# Substitutions in a minibinder against a Bacteroidota nucleotidyl transferase domain protein

A lone phenylalanine, flanked by leucines and bordered by mostly basic and polar residues, marked the site on the target, a polymerase nucleotidyl transferase domain-containing protein from Bacteroidota. The starting design, a 91-residue minibinder, met this site with its first and third helices. Every structure and binding outcome described here was computed, and none was measured.

Target sequence: MIVADETPAFKVIKESIIELLPESSIILFGSMARHDHSDDSDYDLMIITKDFHDNKQIRLFKSLIRKKLAHNHIPADIIIQSKEEVELKKKITGHIVRQAIMEGIPLTSGDENSFKQLQS

Starting binder sequence: SDDEILDEIADILMNLDQNGVFSEEQISLLASLGKMNKSAGKVLVIFLKAEYKKAEKNKEKLKEQIEELADKMAELGNDKEVVEELKKIVQ

The two are predicted to dock like this:
Amino acid sequence: MIVADETPAFKVIKESIIELLPESSIILFGSMARHDHSDDSDYDLMIITKDFHDNKQIRLFKSLIRKKLAHNHIPADIIIQSKEEVELKKKITGHIVRQAIMEGIPLTSGDENSFKQLQS
Amino acid sequence: SDDEILDEIADILMNLDQNGVFSEEQISLLASLGKMNKSAGKVLVIFLKAEYKKAEKNKEKLKEQIEELADKMAELGNDKEVVEELKKIVQ
């Protein structure tokens, strides 16, 4: 499994998210993970949380994280899913969660084995 | 709308991240906005806990402001669990 090389952007992404969601895993997917991005591409990020959060909590977490990343010039599209939600939705053909698991790269280095199990 | 309320809360909180402290107007707005959207109160606790943990120079002022926010939210009838969690941040 390939872990994304540490860049200044990846460091800011990890710090911004873990500060609010400390037990979460962060998956980079989309064009940045496929290495077919342009300089103008957004980061596609899936945050996998330990616990379920309701829709209003998810919206506020997304807003805070997007604003912090935008302040650091990192445009990002964020999806937040609990571990349980990922296990269910990764089985659905065409679902964005499945796409993120199949093509994604973990940004949090301690999660490599857990991520490999999600891909199975 | 709920989306507008959540965006305003996020804007106020991002001001704290950049400035280290709230204004009195921001504290009052957070207290009333938190009542209007109870789910946001839990995220507010998480955000302020992180900010207080990393605060250095402004830590005592931020403590006073979190206590003031908790008191104002209690006066406005916010969720008791959220109020108690705010108070625990600075204990």

Each mutant carried one substitution and was compared with its parent, the best design up to that point.

## 1. Val43 to Leu

The binder's Val43, in helix 3, rested against the target's Gln57, Leu60 and Phe61. With leucine there, predicted affinity was far lower, and the starting design remained the parent. The mutant could not be placed reliably on the target. The space that held valine may have been too tight for another carbon.

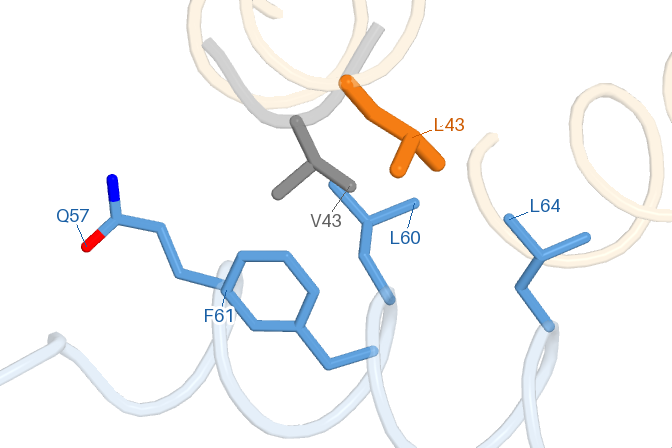
Val43 to Leu, with the old side chain in gray, the new one in orange and the target's Gln57, Leu60, Phe61 and Leu64 in blue. Only one of the repeated predictions is pictured each time, with dashes for its possible hydrogen bonds; some don't hold up in repeat predictions, and the text doesn't count them.

## 2. Phe47 to Arg

Phe47, a turn further along binder helix 3, covered the target's Leu20 and Leu64. Arginine lowered predicted affinity sharply and was discarded. No dependable complex emerged, probably because a charged group is costly to bury against leucines.

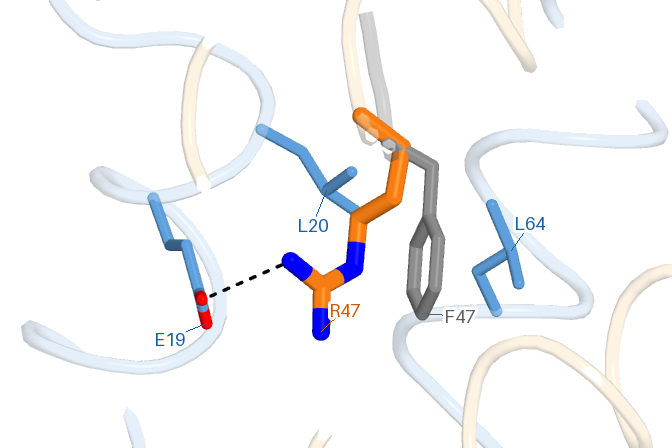
Phe47 to Arg, near the target's Glu19, Leu20 and Leu64.

## 3. Gln18 to Ile

In binder helix 1, Gln18 only grazed the target's His71. The isoleucine mutant had higher predicted affinity and became the parent. Ile18 settled against His71, and the binder's Asp7 gained a salt bridge to the target's Lys67. A compact nonpolar side chain probably suited the histidine ring better than a flexible amide did.

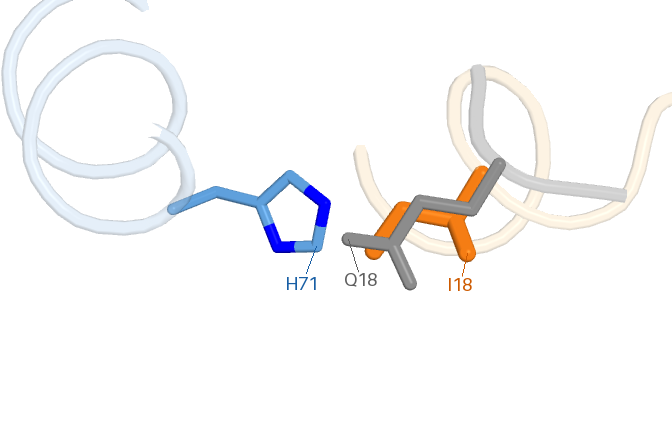
Gln18 to Ile, beside the target's His71.

## 4. Val43 to Pro

Proline replaced the binder valine that touched the target's Gln57, Leu60 and Phe61. Predicted affinity was lower, so valine stayed. Pro43 reached the same residues, and the binder's Ser39 gained contact with the target's Lys56, so the contacts did not explain the loss. Proline lacks a backbone amide hydrogen and may have strained helix 3.

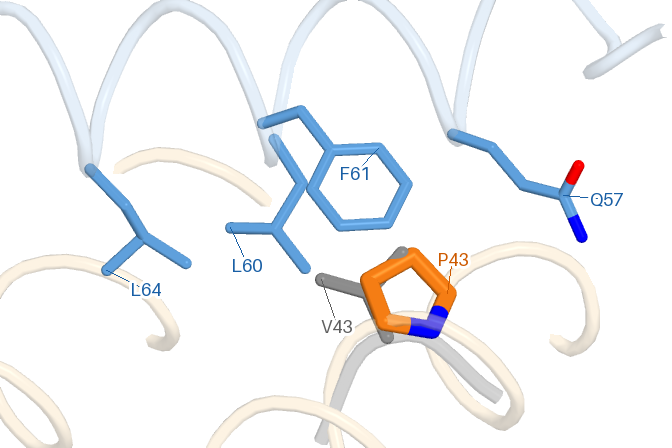
Val43 to Pro, among the target's Gln57, Leu60, Phe61 and Leu64.

## 5. Ile46 to Val

Ile46, in binder helix 3, leaned on the target's Leu20. Shortening it to valine gave much lower predicted affinity, and the parent was kept. The model found no convincing bound arrangement, which suggested that isoleucine's extra reach mattered at this hydrophobic patch.

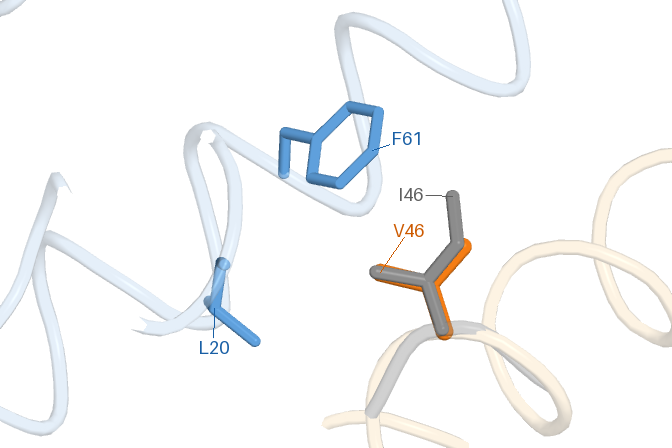
Ile46 to Val, overlaid on the parent's pose, with the target's Leu20 and Phe61.

## 6. Asp11 to Ser

From helix 1, the binder's Asp11 formed a salt bridge with the target's Lys67. Serine lowered predicted affinity and was not adopted. Ser11 scarcely reached the lysine, although the binder's Ser39 picked up contact with the target's Lys56. The likely cost was a charge pair lost with no polar bond to replace it.

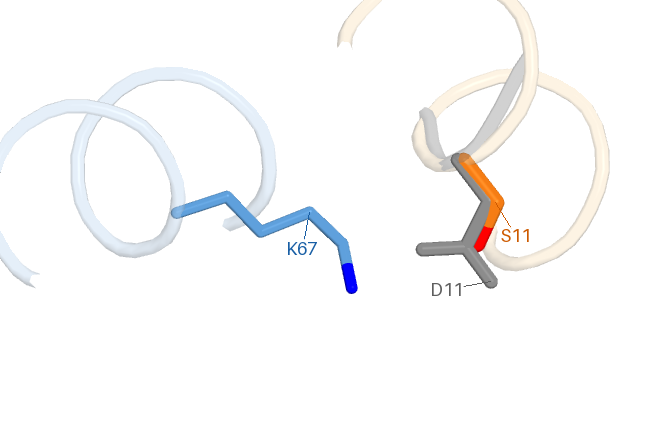
Asp11 to Ser, beside the target's Lys67.

## 7. Asp2 to Trp

At the start of binder helix 1, Asp2 paired with the target's Lys56. Predicted affinity was about the same with tryptophan, and Asp2 was retained. Trp2 lay against the lysine, so packing may have offset the missing salt bridge, or the position may have contributed little.

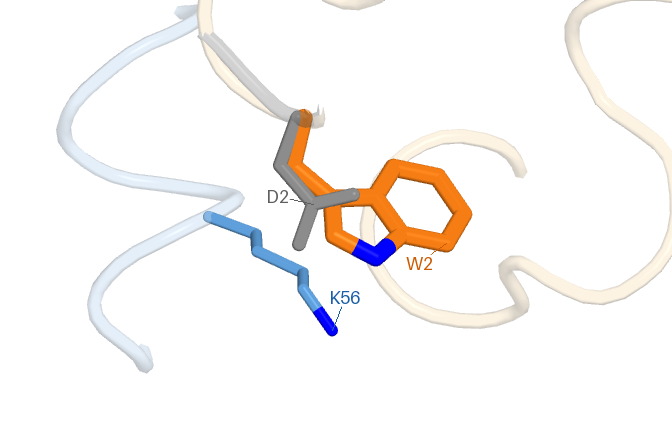
Asp2 to Trp, next to the target's Lys56.

## 8. Ile18 to Tyr

The binder's Ile18, which sat against the target's His71, was exchanged for tyrosine. This mutant was far lower in predicted affinity, and isoleucine stayed. Its placement was too uncertain to assign contacts. Since isoleucine had improved on glutamine, the position seemed to favor a nonpolar side chain of modest size over a long aromatic one.

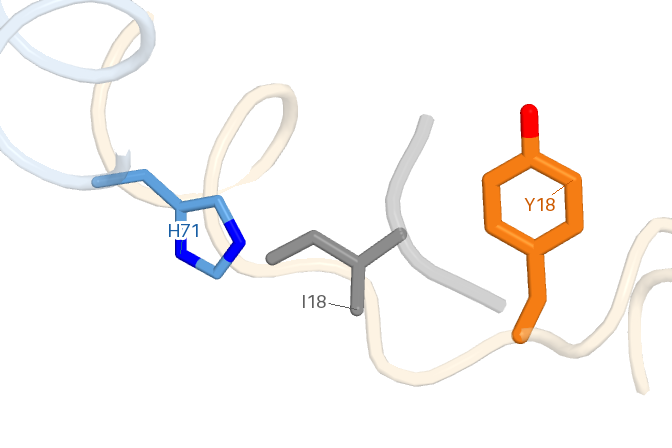
Ile18 to Tyr, superimposed on the parent's pose, with the target's His71.

## 9. Asp17 to Asn

Asp17, in binder helix 1, made a salt bridge to the target's Lys68. Its neutral counterpart, asparagine, left predicted affinity essentially unchanged, and the parent stood. Asn17 hardly touched the lysine, implying that this bridge had brought little net benefit.

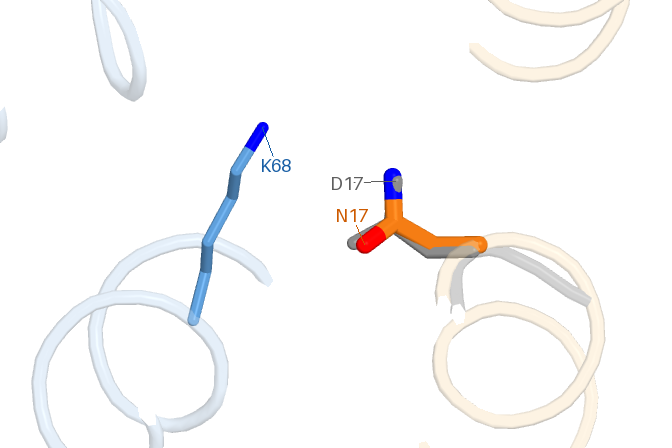
Asp17 to Asn, near the target's Lys68.

## 10. Val43 to Leu

Leucine again replaced the binder's Val43, now in the parent carrying Ile18, where valine still met the target's Gln57, Leu60 and Phe61. Predicted affinity was again far lower, and the substitution was dropped. As before, no trustworthy complex resulted, consistent with a local size limit that Ile18 did not relieve.

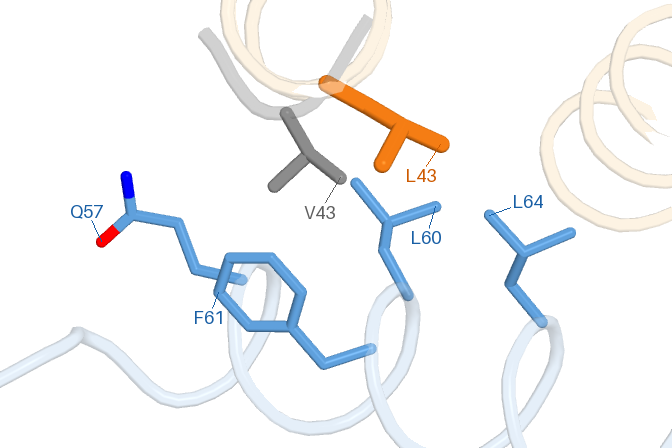
Val43 to Leu, with the target's Gln57, Leu60, Phe61 and Leu64.

## 11. Asp3 to Leu

Early in binder helix 1, Asp3 lay against the target's Arg59 and formed a salt bridge with it. Leucine brought much lower predicted affinity, so aspartate was kept. The mutant had no well-defined binding mode. Leucine could offer packing but no charge, which pointed to the charge pair as the important feature.

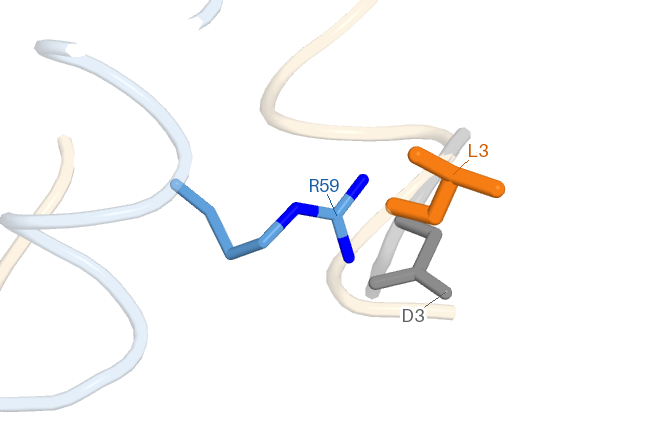
Asp3 to Leu, overlaid on the parent's pose, with the target's Arg59.

## 12. Ala10 to Asn

Midway along binder helix 1, Ala10 tucked against the target's Leu64 and Lys67. Predicted affinity fell steeply with asparagine, leaving the parent in place. The model could not dock the mutant with confidence. A larger, polar side chain probably crowded this close approach and put an amide against a leucine.

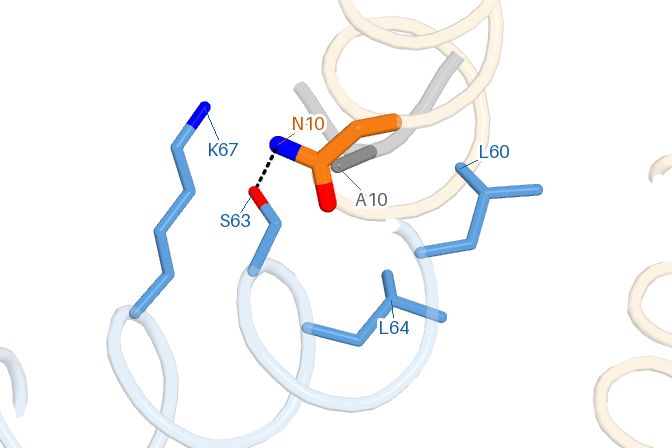
Ala10 to Asn, among the target's Leu60, Ser63, Leu64 and Lys67.

## 13. Ala50 to Val

Ala50, in binder helix 3, touched the target's Glu19. The valine mutant had far lower predicted affinity and was set aside. No reliable structure of the complex was available to show why. Valine's branched side chain may have lacked room, and it also favors helices less than alanine does.

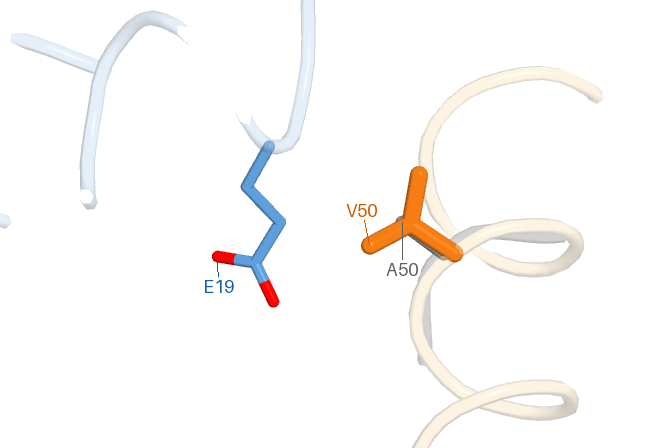
Ala50 to Val, superimposed on the parent's pose, with the target's Glu19.

## 14. Phe47 to His

Histidine took the place of the binder's Phe47, whose ring spanned the target's Leu20 and Leu64. The result was lower predicted affinity, and phenylalanine was retained. His47 kept Leu20 but lost Leu64, and the binder's Met14 also left Leu64. The binder's Ala10, Asp11 and Met14 gained packing with the target's Ser63, Lys67 and His71, respectively. These gains apparently did not compensate for a smaller, more polar ring and poorer coverage of Leu64.

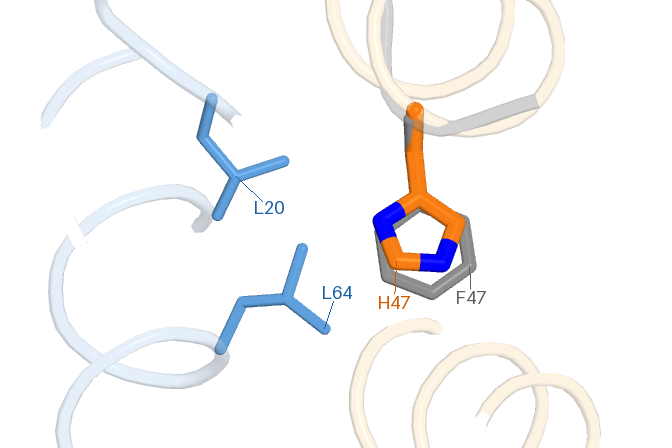
Phe47 to His, facing the target's Leu20 and Leu64.

## 15. Met14 to Ile

Met14, in binder helix 1, contacted the target's Leu64, Lys67 and Lys68. Isoleucine raised predicted affinity and joined Ile18 in the new parent. Ile14 touched the same residues, while the binder's Asp3 lost its packing against the target's Arg59, so the contacts alone did not account for the gain. The less flexible isoleucine may have filled the space at a smaller entropic cost.

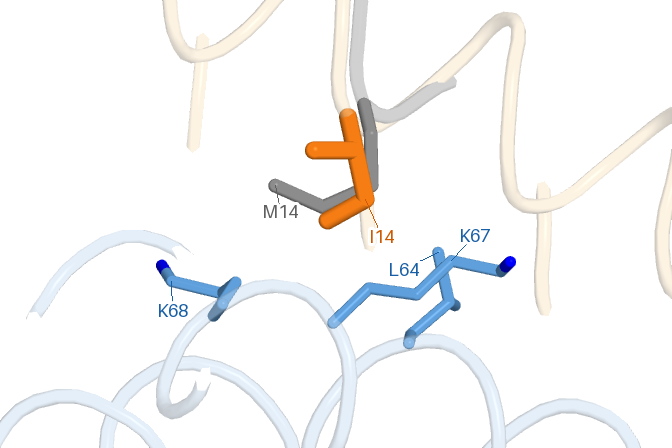
Met14 to Ile, with the target's Leu64, Lys67 and Lys68.

## 16. Val43 to Pro

In the parent carrying Ile14 and Ile18, proline again replaced the binder's Val43 opposite the target's Gln57, Leu60 and Phe61. Predicted affinity came out lower, and valine was kept. Pro43 preserved those contacts, and the binder's Asp3 and Ser39 gained packing with the target's Arg59 and Lys56, respectively. A cost to the helix backbone remained the more plausible explanation.

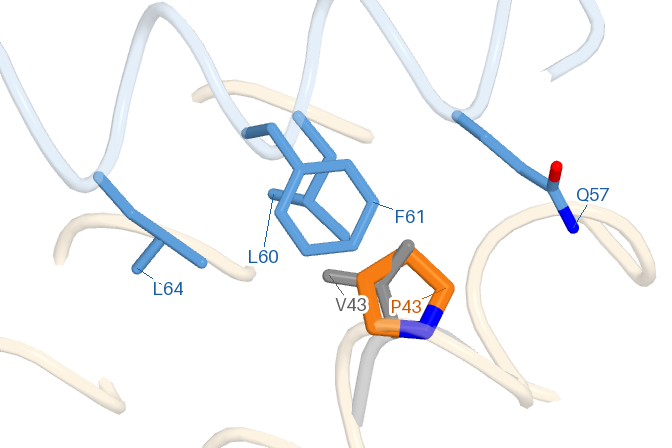
Val43 to Pro, opposite the target's Gln57, Leu60, Phe61 and Leu64.

## 17. Asp11 to Ser

The binder's Asp11, still salt-bridged to the target's Lys67, was changed to serine with Ile14 now a turn away. This time predicted affinity held about level, and the parent was unchanged. Unlike in mutant 6, Ser11 formed a hydrogen bond with Lys67, which may have made up for the lost bridge.

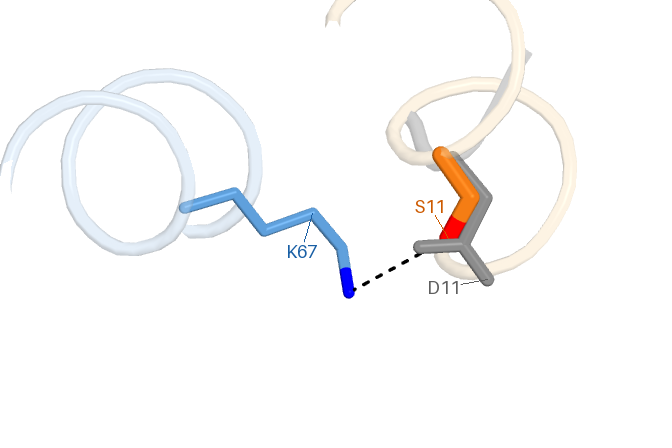
Asp11 to Ser, next to the target's Lys67.

## 18. Lys42 to Val

Lys42, in binder helix 3, made only glancing contact with the target's Gln57. Valine made no appreciable difference to predicted affinity and was not carried forward. Val42 brushed Gln57 just as lightly, suggesting a position peripheral to the interface.

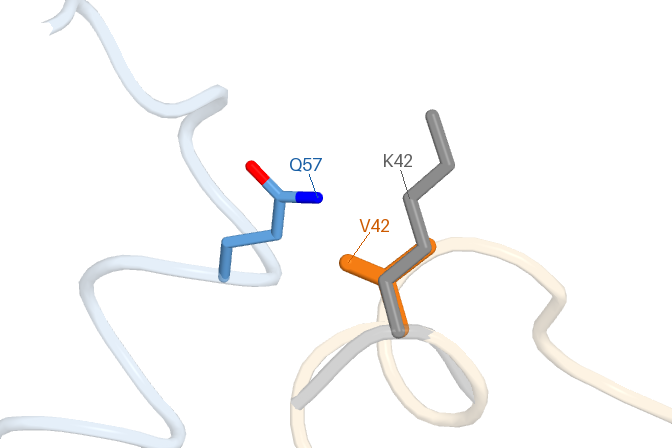
Lys42 to Val, near the target's Gln57.

## 19. Asp17 to Tyr

Tyrosine replaced the binder's Asp17, the salt-bridge partner of the target's Lys68. Predicted affinity was higher, and the substitution was kept. Tyr17 lay against the target's Lys68 and His71 and hydrogen-bonded to its Asn72. Elsewhere, the binder's Asp3 regained packing with the target's Arg59, and the binder's Lys54 lost packing with the target's Glu19. Because removing the charge with asparagine had changed little, the gain probably came from tyrosine's larger surface and added hydrogen bond.

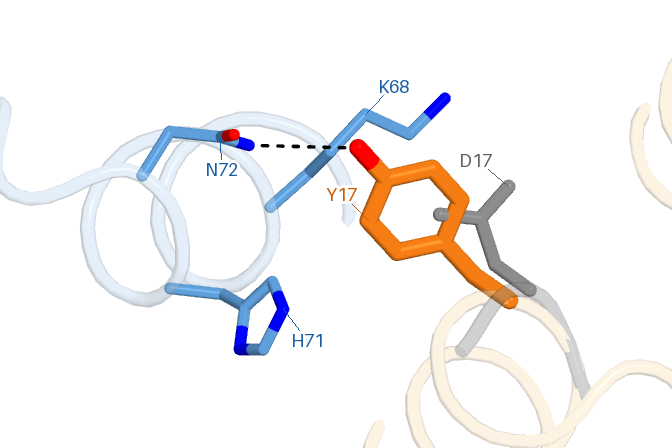
Asp17 to Tyr, with the target's Lys68, His71 and Asn72.

## The final design

Mutant 19 was the best design overall, combining Met14 to Ile, Asp17 to Tyr and Gln18 to Ile. Its predicted affinity was far higher than that of the starting design, and its interface was modelled with confidence.

Final binder sequence: SDDEILDEIADILINLYINGVFSEEQISLLASLGKMNKSAGKVLVIFLKAEYKKAEKNKEKLKEQIEELADKMAELGNDKEVVEELKKIVQ

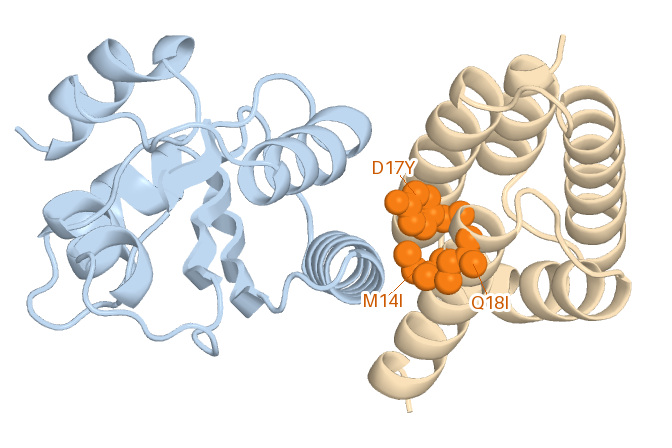
The whole final complex, with the target in pale blue, the binder in pale orange and the side chains that differ from the start as orange spheres.

## What the predictions favored at this site

The predictions favored a closely fitted nonpolar surface over the target's Leu20, Leu60, Phe61 and Leu64. Binder helix 3 supplied Val43, Ile46 and Phe47, while helix 1 added Ala10 and the untested Ile9 and Leu13. All the gains came further along helix 1, facing the target's surface from Leu64 to Asn72. There the preferred binder residues were branched aliphatics at positions 14 and 18, and an aromatic able to hydrogen-bond at 17.

Charge pairs mattered unequally. The models favored an acid at binder position 3 for the target's Arg59, and an acid, or at least a hydrogen-bond partner, at 11 for its Lys67. The bridges from binder positions 2 and 17 were dispensable. The binder's Glu51 and Lys54 remained near like charges on the target, Glu19 and Lys68 respectively, and were never varied.

By these predictions, the binder substitutions to avoid were added bulk at Ala10 or Ala50, leucine or proline at 43, a shorter side chain at 46, a polar or charged one at 47, tyrosine at 18, and loss of the acid at 3.